Single swaps in a nanobody against 3-hydroxyacyl-ACP dehydratase

The target is a 3-hydroxyacyl-ACP dehydratase from Bacteroidota, possibly one domain of it.

Target sequence: MLLINDFFYLQSSSHTDGTIAAQLRLNAAHRIFEGHFPGQPVVPGVCMVQIIKEILEAALGKTLQLRKADHIKFLAVIDPQKSADVDAAIRYTCSEDIYEVTASLFKEGTVYVKLRGNFTVSGRSS

Starting nanobody: QVQLVESGGGLVQVGGSLRLSCVVSGSVKNVAFVGWYRQAPGKRREMVADIFVKTELNYAGSVKGRFTISRDNAKKTSYLQMNNVKPEDTGVYYCRLVTPREYWGQGTQVTVSS

Predicted complex (target, then binder):
């Protein structure tokens, strides 16, 4: 499922020396929130991971797959009605088309998720 | 307008210590990365230490156990404590701050004399 430009929008980003930082805005009216949860929208944990993946893909210009998640910690709930603005930070290194990644979604004093793992490039074409 | 100002550089003897400071002027929110880079003559700029999203510290292998990064949010200042310095630590040290927008200081020279 592609979330960028539907579930969330990039407001600004930077990418230098294996570090990515972004400001994003959630679409609080998205139909995902109708099912998760009626009357109390909460960003699903899987969407947080997908947001990180899609920000990394946009910065790299590549299609990626999460190959292994060493650690995923969901530390706080994102309520899009209380704050639709979320920040992202991603650090990566690359060796032999494997991207070792440390990433977080956060806002001010709250960290929503921390991810450590690796991604591989999906479906190469020549 | 955001500016980063480094201080504390200078000449230090091998085995000695220095403390670098980076003061942030202006209003900055939601810092993704704050840290220190260095560049020796003829070499690429390299990461020395940084703080990832407030609490996760990262160090270059060559400085682990000798350098410590810290931050004082009330003073809008980050510090690099350099202990047991070696000749290879010679270079210009830059403060970096990223809030999707990237900011660099002008650099402060550290010279390790043998």
């Amino acid at each position: 499922m592609l979330l960028i430009n539907d579930f969330f929008y990039l407001q600004s980003s930077s990418h230098t020396d294996g570090t990515i930082a972004a400001q994003l805005r959630l679409n609080a009216a998205h139909r995902i929130f109708e099912g998760h949860f009626p009357g109390q929208p909460v960003v699903p944990g899987v969407c947080m991971v997908q947001i990180i993946k899609e920000i990394l893909e946009a910065a790299l210009g590549k299609t990626l797959q999460l190959r292994k998640a060493d650690h995923i910690k969901f530390l706080a709930v994102i309520d899009p009605q209380k704050s639709a603005d979320v920040d992202a930070a991603i650090r990566y290194t690359c060796s032999e088309d494997i991207y070792e990644v440390t990433a977080s979604l956060f806002k001010e004093g709250t960290v929503y998720v921390k991810l450590r793992g690796n991604f591989t490039v999906s479906g190469r074409s020549s | 307008q955001v500016q980063l100002v480094e201080s504390g550089g200078g000449l230090v003897q091998v085995g000695g210590s220095l403390r670098l400071s980076c003061v942030v002027s202006g209003s900055v929110k939601n810092v993704a990365f704050v840290g220190w880079y260095r560049q020796a003559p003829g070499k690429r700029r390299e990461m020395v230490a940084d703080i990832f999203v407030k609490t996760e510290l990262n160090y270059a292998g060559s400085v682990k156990g000798r350098f410590t990064i810290s931050r004082d949010n009330a003073k809008k200042t980050s510090y690099l404590q350099m202990n047991n310095v070696k000749p290879e630590d010679t270079g210009v040290y830059y403060c970096r701050l990223v809030t999707p927008r990237e900011y660099w200081g002008q650099g402060t020279q550290v010279t390790v004399s043998s």

Structures and outcomes alike are computed: each swap's effect is inferred from how a structure prediction model rates the interface, and nothing here is measured.

The first candidate makes the swap N58W in the nanobody's CDR2, counting residues straight along the chain. In the starting design, N58 rests against the target's R91. Is N58W something I'd regret ordering, binding-wise? No, it is predicted to improve binding, so it becomes the running best. W58 still lies against R91, and elsewhere the binder's R45 gains a salt bridge with the target's D17. A likely reason is that a broad aromatic ring covers the arginine better than a small amide does, though the new salt bridge may share the credit.

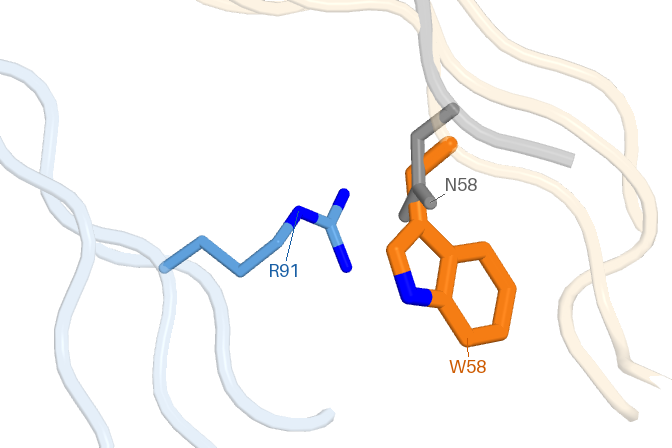
Close-up of N58W, with the old side chain in gray, the new one in orange and the target's R91 in blue. In every panel, a dashed line is a polar contact in that particular model; the description keeps to bonds found in a majority of the models.

The next candidate adds V31I to the running best. V31 is in CDR1, at the edge of the interface, where it only grazes the target's F106. Is it true that V31I would leave binding to the target unaffected? Yes, the prediction is essentially unchanged, and the running best stays as it was. I31 grazes F106 just as lightly. The extra carbon probably finds nothing new to touch.

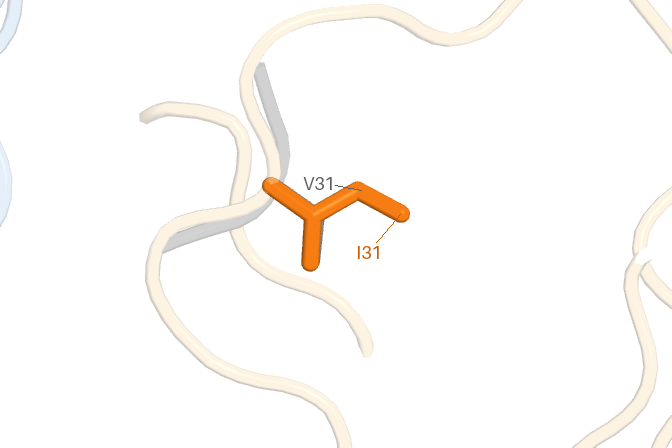
Close-up of V31I, where no target residue is close enough to be drawn.

Now take F33M, also in CDR1. F33 lies against the target's T19, A89 and R91. Does F33M make this binder a better binder? No, a worse one by prediction, and it is set aside. M33 keeps only a faint contact with R91. Nearby, F52 lets go of A103 and S104, and R96 loses its hydrogen bond to T19, while V53 picks up S104. Methionine is greasy but lacks the flat ring, which may be what this spot uses.

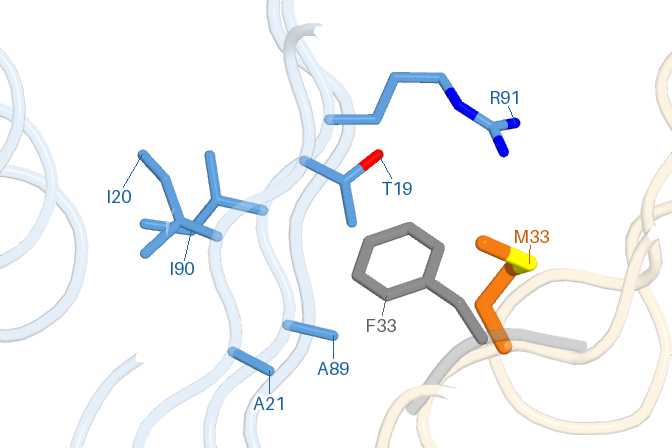
Close-up of F33M, with the target's T19, I20, A21, A89, I90 and R91.

The following candidate carries T55D, in CDR2. In the running best, T55 makes only slight contact with the target's K114. Is T55D something I'd regret ordering, binding-wise? No, binding is predicted to improve, and D55 joins W58 in the running best. D55 now forms a salt bridge with K114. The inference is simple: a negative side chain suits a lysine better than a neutral one.

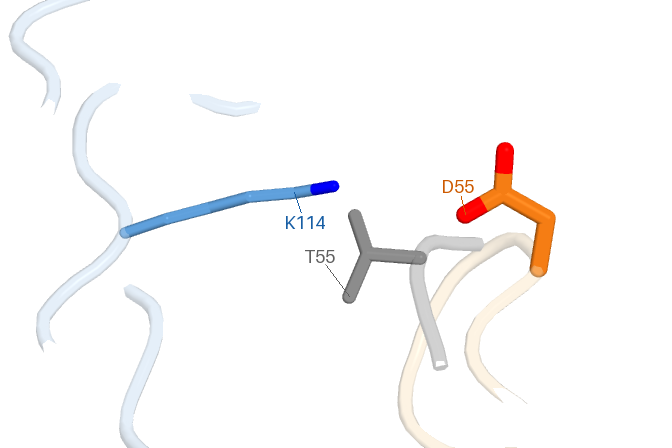
Close-up of T55D, with the target's K114.

Next comes F52Y, in the middle of CDR2. F52 is in broad contact with the target, touching A89, I90, R91, T102, A103 and S104. Is it true that F52Y would leave binding to the target unaffected? No, binding is predicted to drop sharply, and the swap is dropped. Y52 gains hydrogen bonds to S104 and to the backbone of A89, A103 and S104, but its nonpolar contacts shrink to A89 and T102. P100 also loses S13 and A21. The added hydroxyl perhaps fits poorly in a largely greasy contact, and the new hydrogen bonds don't make up for it.

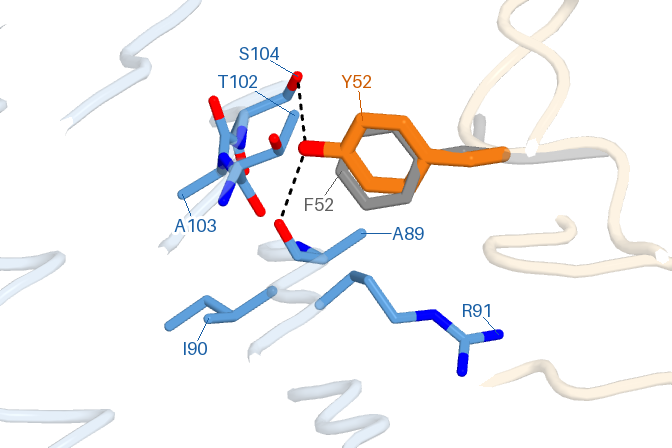
Close-up of F52Y, with the target's A89, I90, R91, T102, A103 and S104.

The same position gets another candidate, F52M, starting again from F52 and its six target neighbors. Does F52M make this binder a better binder? Yes, by prediction it does, and M52 enters the running best. M52 keeps A89, I90, R91, T102 and A103, giving up only S104. Around it, F33 reaches A21, Y37 hydrogen-bonds to D17, and the backbone of E56 hydrogen-bonds to R91, while W58 loses T102. Methionine is flexible and nonpolar, so it may keep the greasy contact while letting its neighbors settle closer.

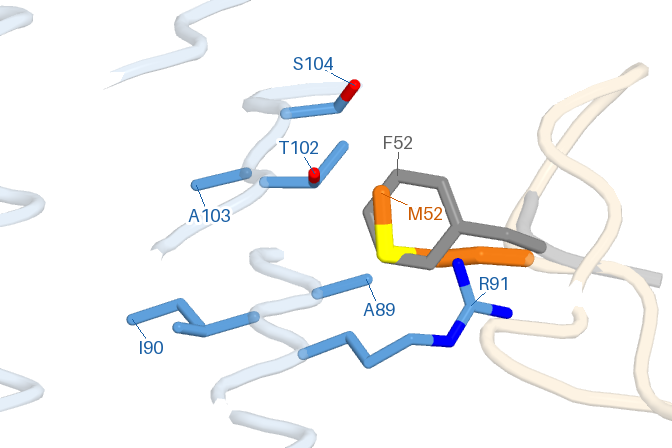
Close-up of F52M, with the target's A89, I90, R91, T102, A103 and S104.

Back in CDR1, the next candidate is F33R. In the running best, F33 now touches the target's T19, I20, A21, A89 and R91. Is F33R something I'd regret ordering, binding-wise? Probably; binding is predicted to get far worse, so F33 stays. The model can no longer place the binder with confidence, so no new contacts can be read. Putting a positive charge where a greasy ring sat, close to the target's own R91, is a plausible cause.

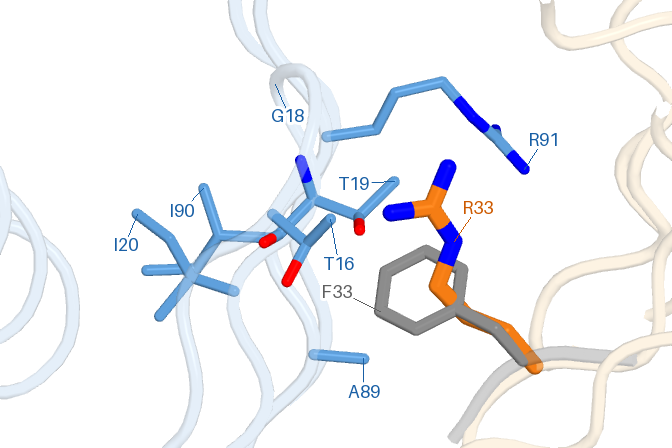
Close-up of F33R, laid onto the earlier design's pose, with the target's T16, G18, T19, I20, A89, I90 and R91.

The next candidate is E102D, in CDR3. E102 hydrogen-bonds to the target's T16. Is it true that E102D would leave binding to the target unaffected? No, binding is predicted to drop, and E102 is kept. D102 still hydrogen-bonds to T16, but N30 loses its hydrogen bond to the backbone of E108, Y37 loses D17, and F33 trades A21 for I90. A32 gains A21 and A89. Aspartate has the same charge but is shorter, so holding T16 may cost a small shift elsewhere.

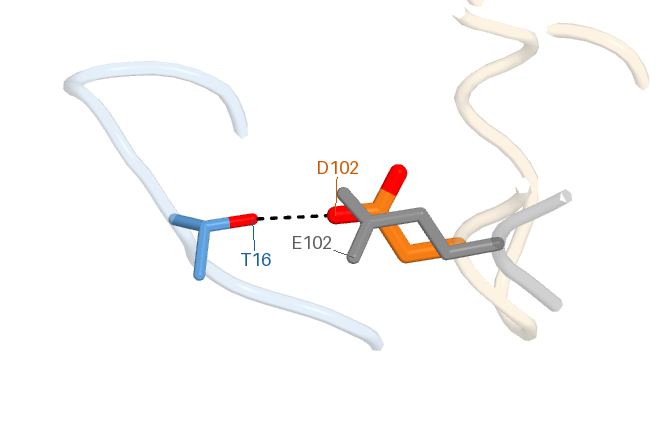
Close-up of E102D, with the target's T16.

Also in CDR3 is P100L. P100 touches the target's S12, S13, A21, A22 and Q23, and its backbone hydrogen-bonds to S14. Does P100L make this binder a better binder? No, a worse one by prediction, so the proline stays. L100 keeps only Q23. T99 loses its backbone hydrogen bond to Q23, F33 loses A21, and Y37 loses D17, although R45 regains a salt bridge with D17. Leucine is just as greasy, so the trouble is more likely its shape, or the loss of proline's rigidity.

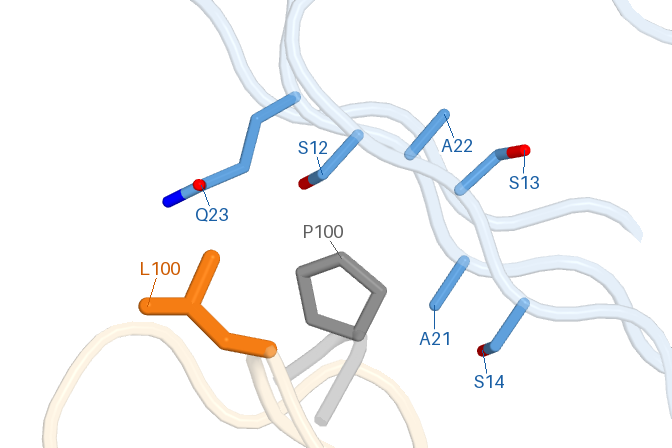
Close-up of P100L, with the target's S12, S13, S14, A21, A22 and Q23.

K29H swaps a CDR1 residue at the rim. K29 makes only a marginal contact with the target's E108. Is K29H something I'd regret ordering, binding-wise? Not really; predicted binding is about the same, and the running best keeps K29. H29 has the same marginal contact, and Y37 now rests against D17. A side chain this loosely engaged probably has little to lose.

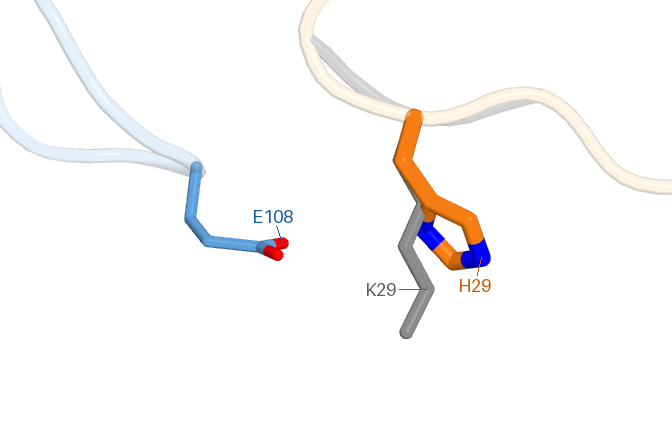
Close-up of K29H, with the target's E108.

I51N changes a CDR2 residue that sits between D50 and M52 and hardly meets the target, just brushing R91. Is it true that I51N would leave binding to the target unaffected? No, binding is predicted to drop, and I51 stays. N51 brushes R91 as before, but its neighbors suffer: D55 loses its salt bridge with K114, F33 loses R91, and M52 loses I90. E56 gains contact with K114. Replacing a greasy side chain with a polar one may unsettle the loop that holds these neighbors in place.

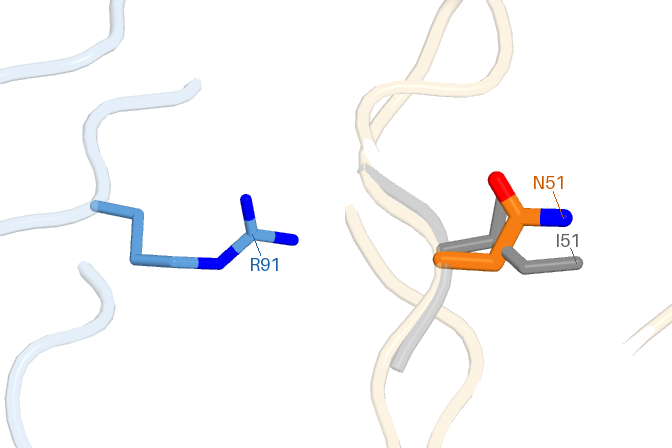
Close-up of I51N, with the target's R91.

T99A is in CDR3, beside P100. T99 meets the target through its backbone, which hydrogen-bonds to Q23. Does T99A make this binder a better binder? No, it's no different by prediction, and the running best keeps T99. A99 has no steady contact with the target, and F33 loses A21, Y37 loses D17 and M52 loses I90. Why those losses cost nothing overall isn't clear from the contacts, but the threonine side chain itself seems to matter little.

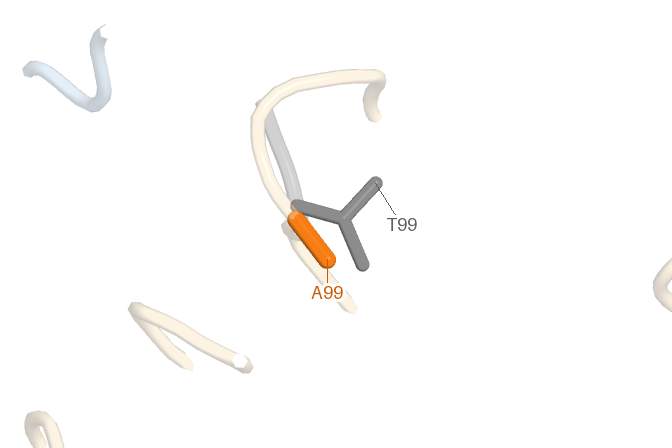
Close-up of T99A, where no target residue is close enough to be drawn.

D50Q, at the start of CDR2, replaces a residue that forms a salt bridge with the target's R91. Is D50Q something I'd regret ordering, binding-wise? Probably; binding is predicted to get worse, and D50 stays. Q50 hydrogen-bonds to both T19 and R91, yet F33 loses R91, Y37 loses D17, and the backbone of E56 loses R91. Glutamine is neutral, so it likely can't replace the charge attraction to an arginine.

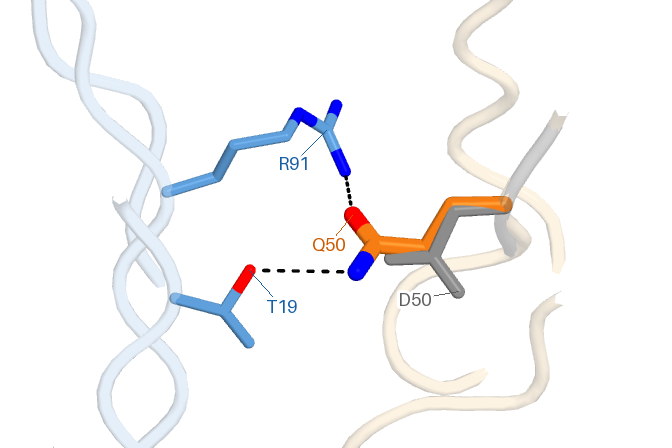
Close-up of D50Q, with the target's T19 and R91.

Position 33 returns with F33D. F33 still touches T19, I20, A21, A89 and R91. Is it true that F33D would leave binding to the target unaffected? No, binding is predicted to drop sharply, and the swap is rejected. The model gives no trustworthy placement, so there are no contacts to compare. Aspartate could in principle attract R91, but it is small and charged, and it offers none of the ring's greasy surface.

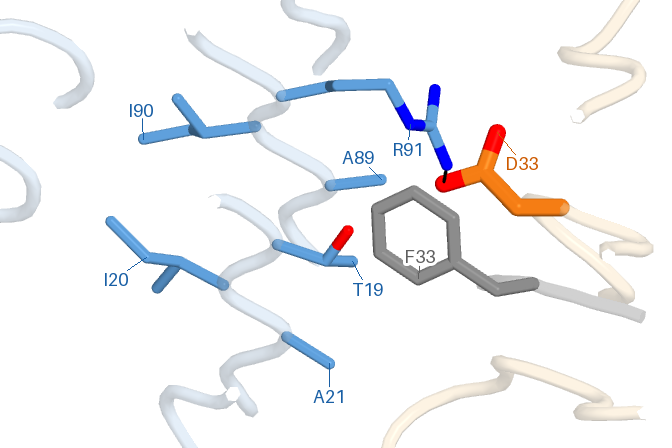
Close-up of F33D, with the target's T19, I20, A21, A89, I90 and R91.

F33V keeps that position nonpolar but replaces the ring, with its five target neighbors, by a much smaller side chain. Does F33V make this binder a better binder? No, a far worse one by prediction, and F33 remains. Once more the binder's position can't be modelled reliably. Valine is greasy, so greasiness alone doesn't seem to be enough; it is probably too small to fill the space.

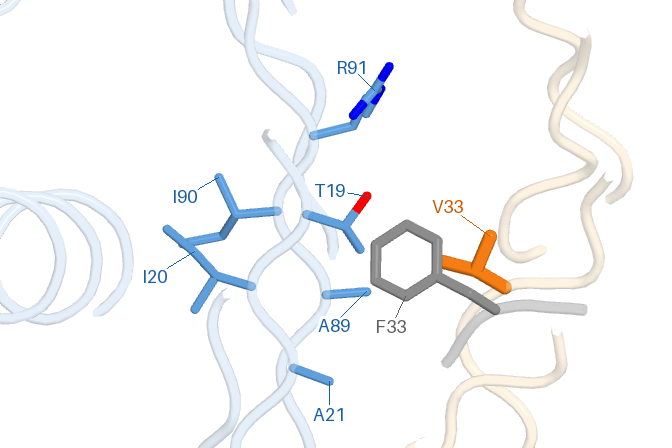
Close-up of F33V, with the target's T19, I20, A21, A89, I90 and R91.

The last candidate is F33S, which puts a small polar side chain where F33 meets the same five residues. Is F33S something I'd regret ordering, binding-wise? Probably; predicted binding falls a long way, and the running best stands. The model again can't settle on a pose. Serine has neither the bulk nor the greasy surface of phenylalanine, which likely leaves a gap.

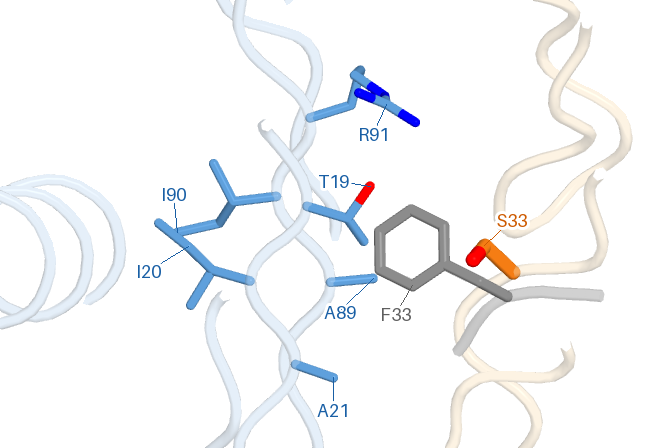
Close-up of F33S, with the target's T19, I20, A21, A89, I90 and R91.

The overall best is therefore the start plus N58W, T55D and F52M, with a confidently modelled interface and far better predicted binding than the start.

Final nanobody: QVQLVESGGGLVQVGGSLRLSCVVSGSVKNVAFVGWYRQAPGKRREMVADIMVKDELWYAGSVKGRFTISRDNAKKTSYLQMNNVKPEDTGVYYCRLVTPREYWGQGTQVTVSS

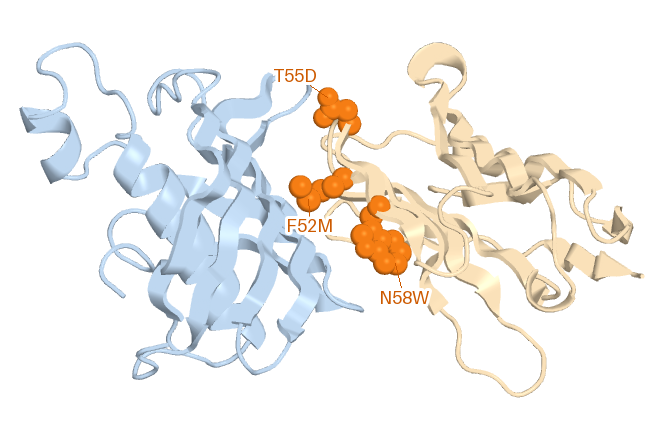
The whole final complex, with the target in pale blue, the binder in pale orange and the side chains that differ from the start as orange spheres.

What does this target want from a binder? The predictions favor a phenylalanine at 33, against T19, I20, A21, A89 and R91: methionine is worse, and arginine, aspartate, valine and serine are far worse. At 52 they favor a flexible, nonpolar methionine over phenylalanine, and tyrosine is best avoided. Charges should answer the target's own: aspartate at 50 for R91, and aspartate at 55 for K114. Tryptophan at 58 suits R91, though its gain came along with a new salt bridge elsewhere. In CDR3, the predictions favor keeping P100 against the S12 to S14 and A21 to Q23 stretches, and E102 at its full length for T16. I51 is worth keeping greasy even though it hardly meets the target. Positions 29, 31 and 99 tolerated the one swap tried at each, so they look like freer places to change.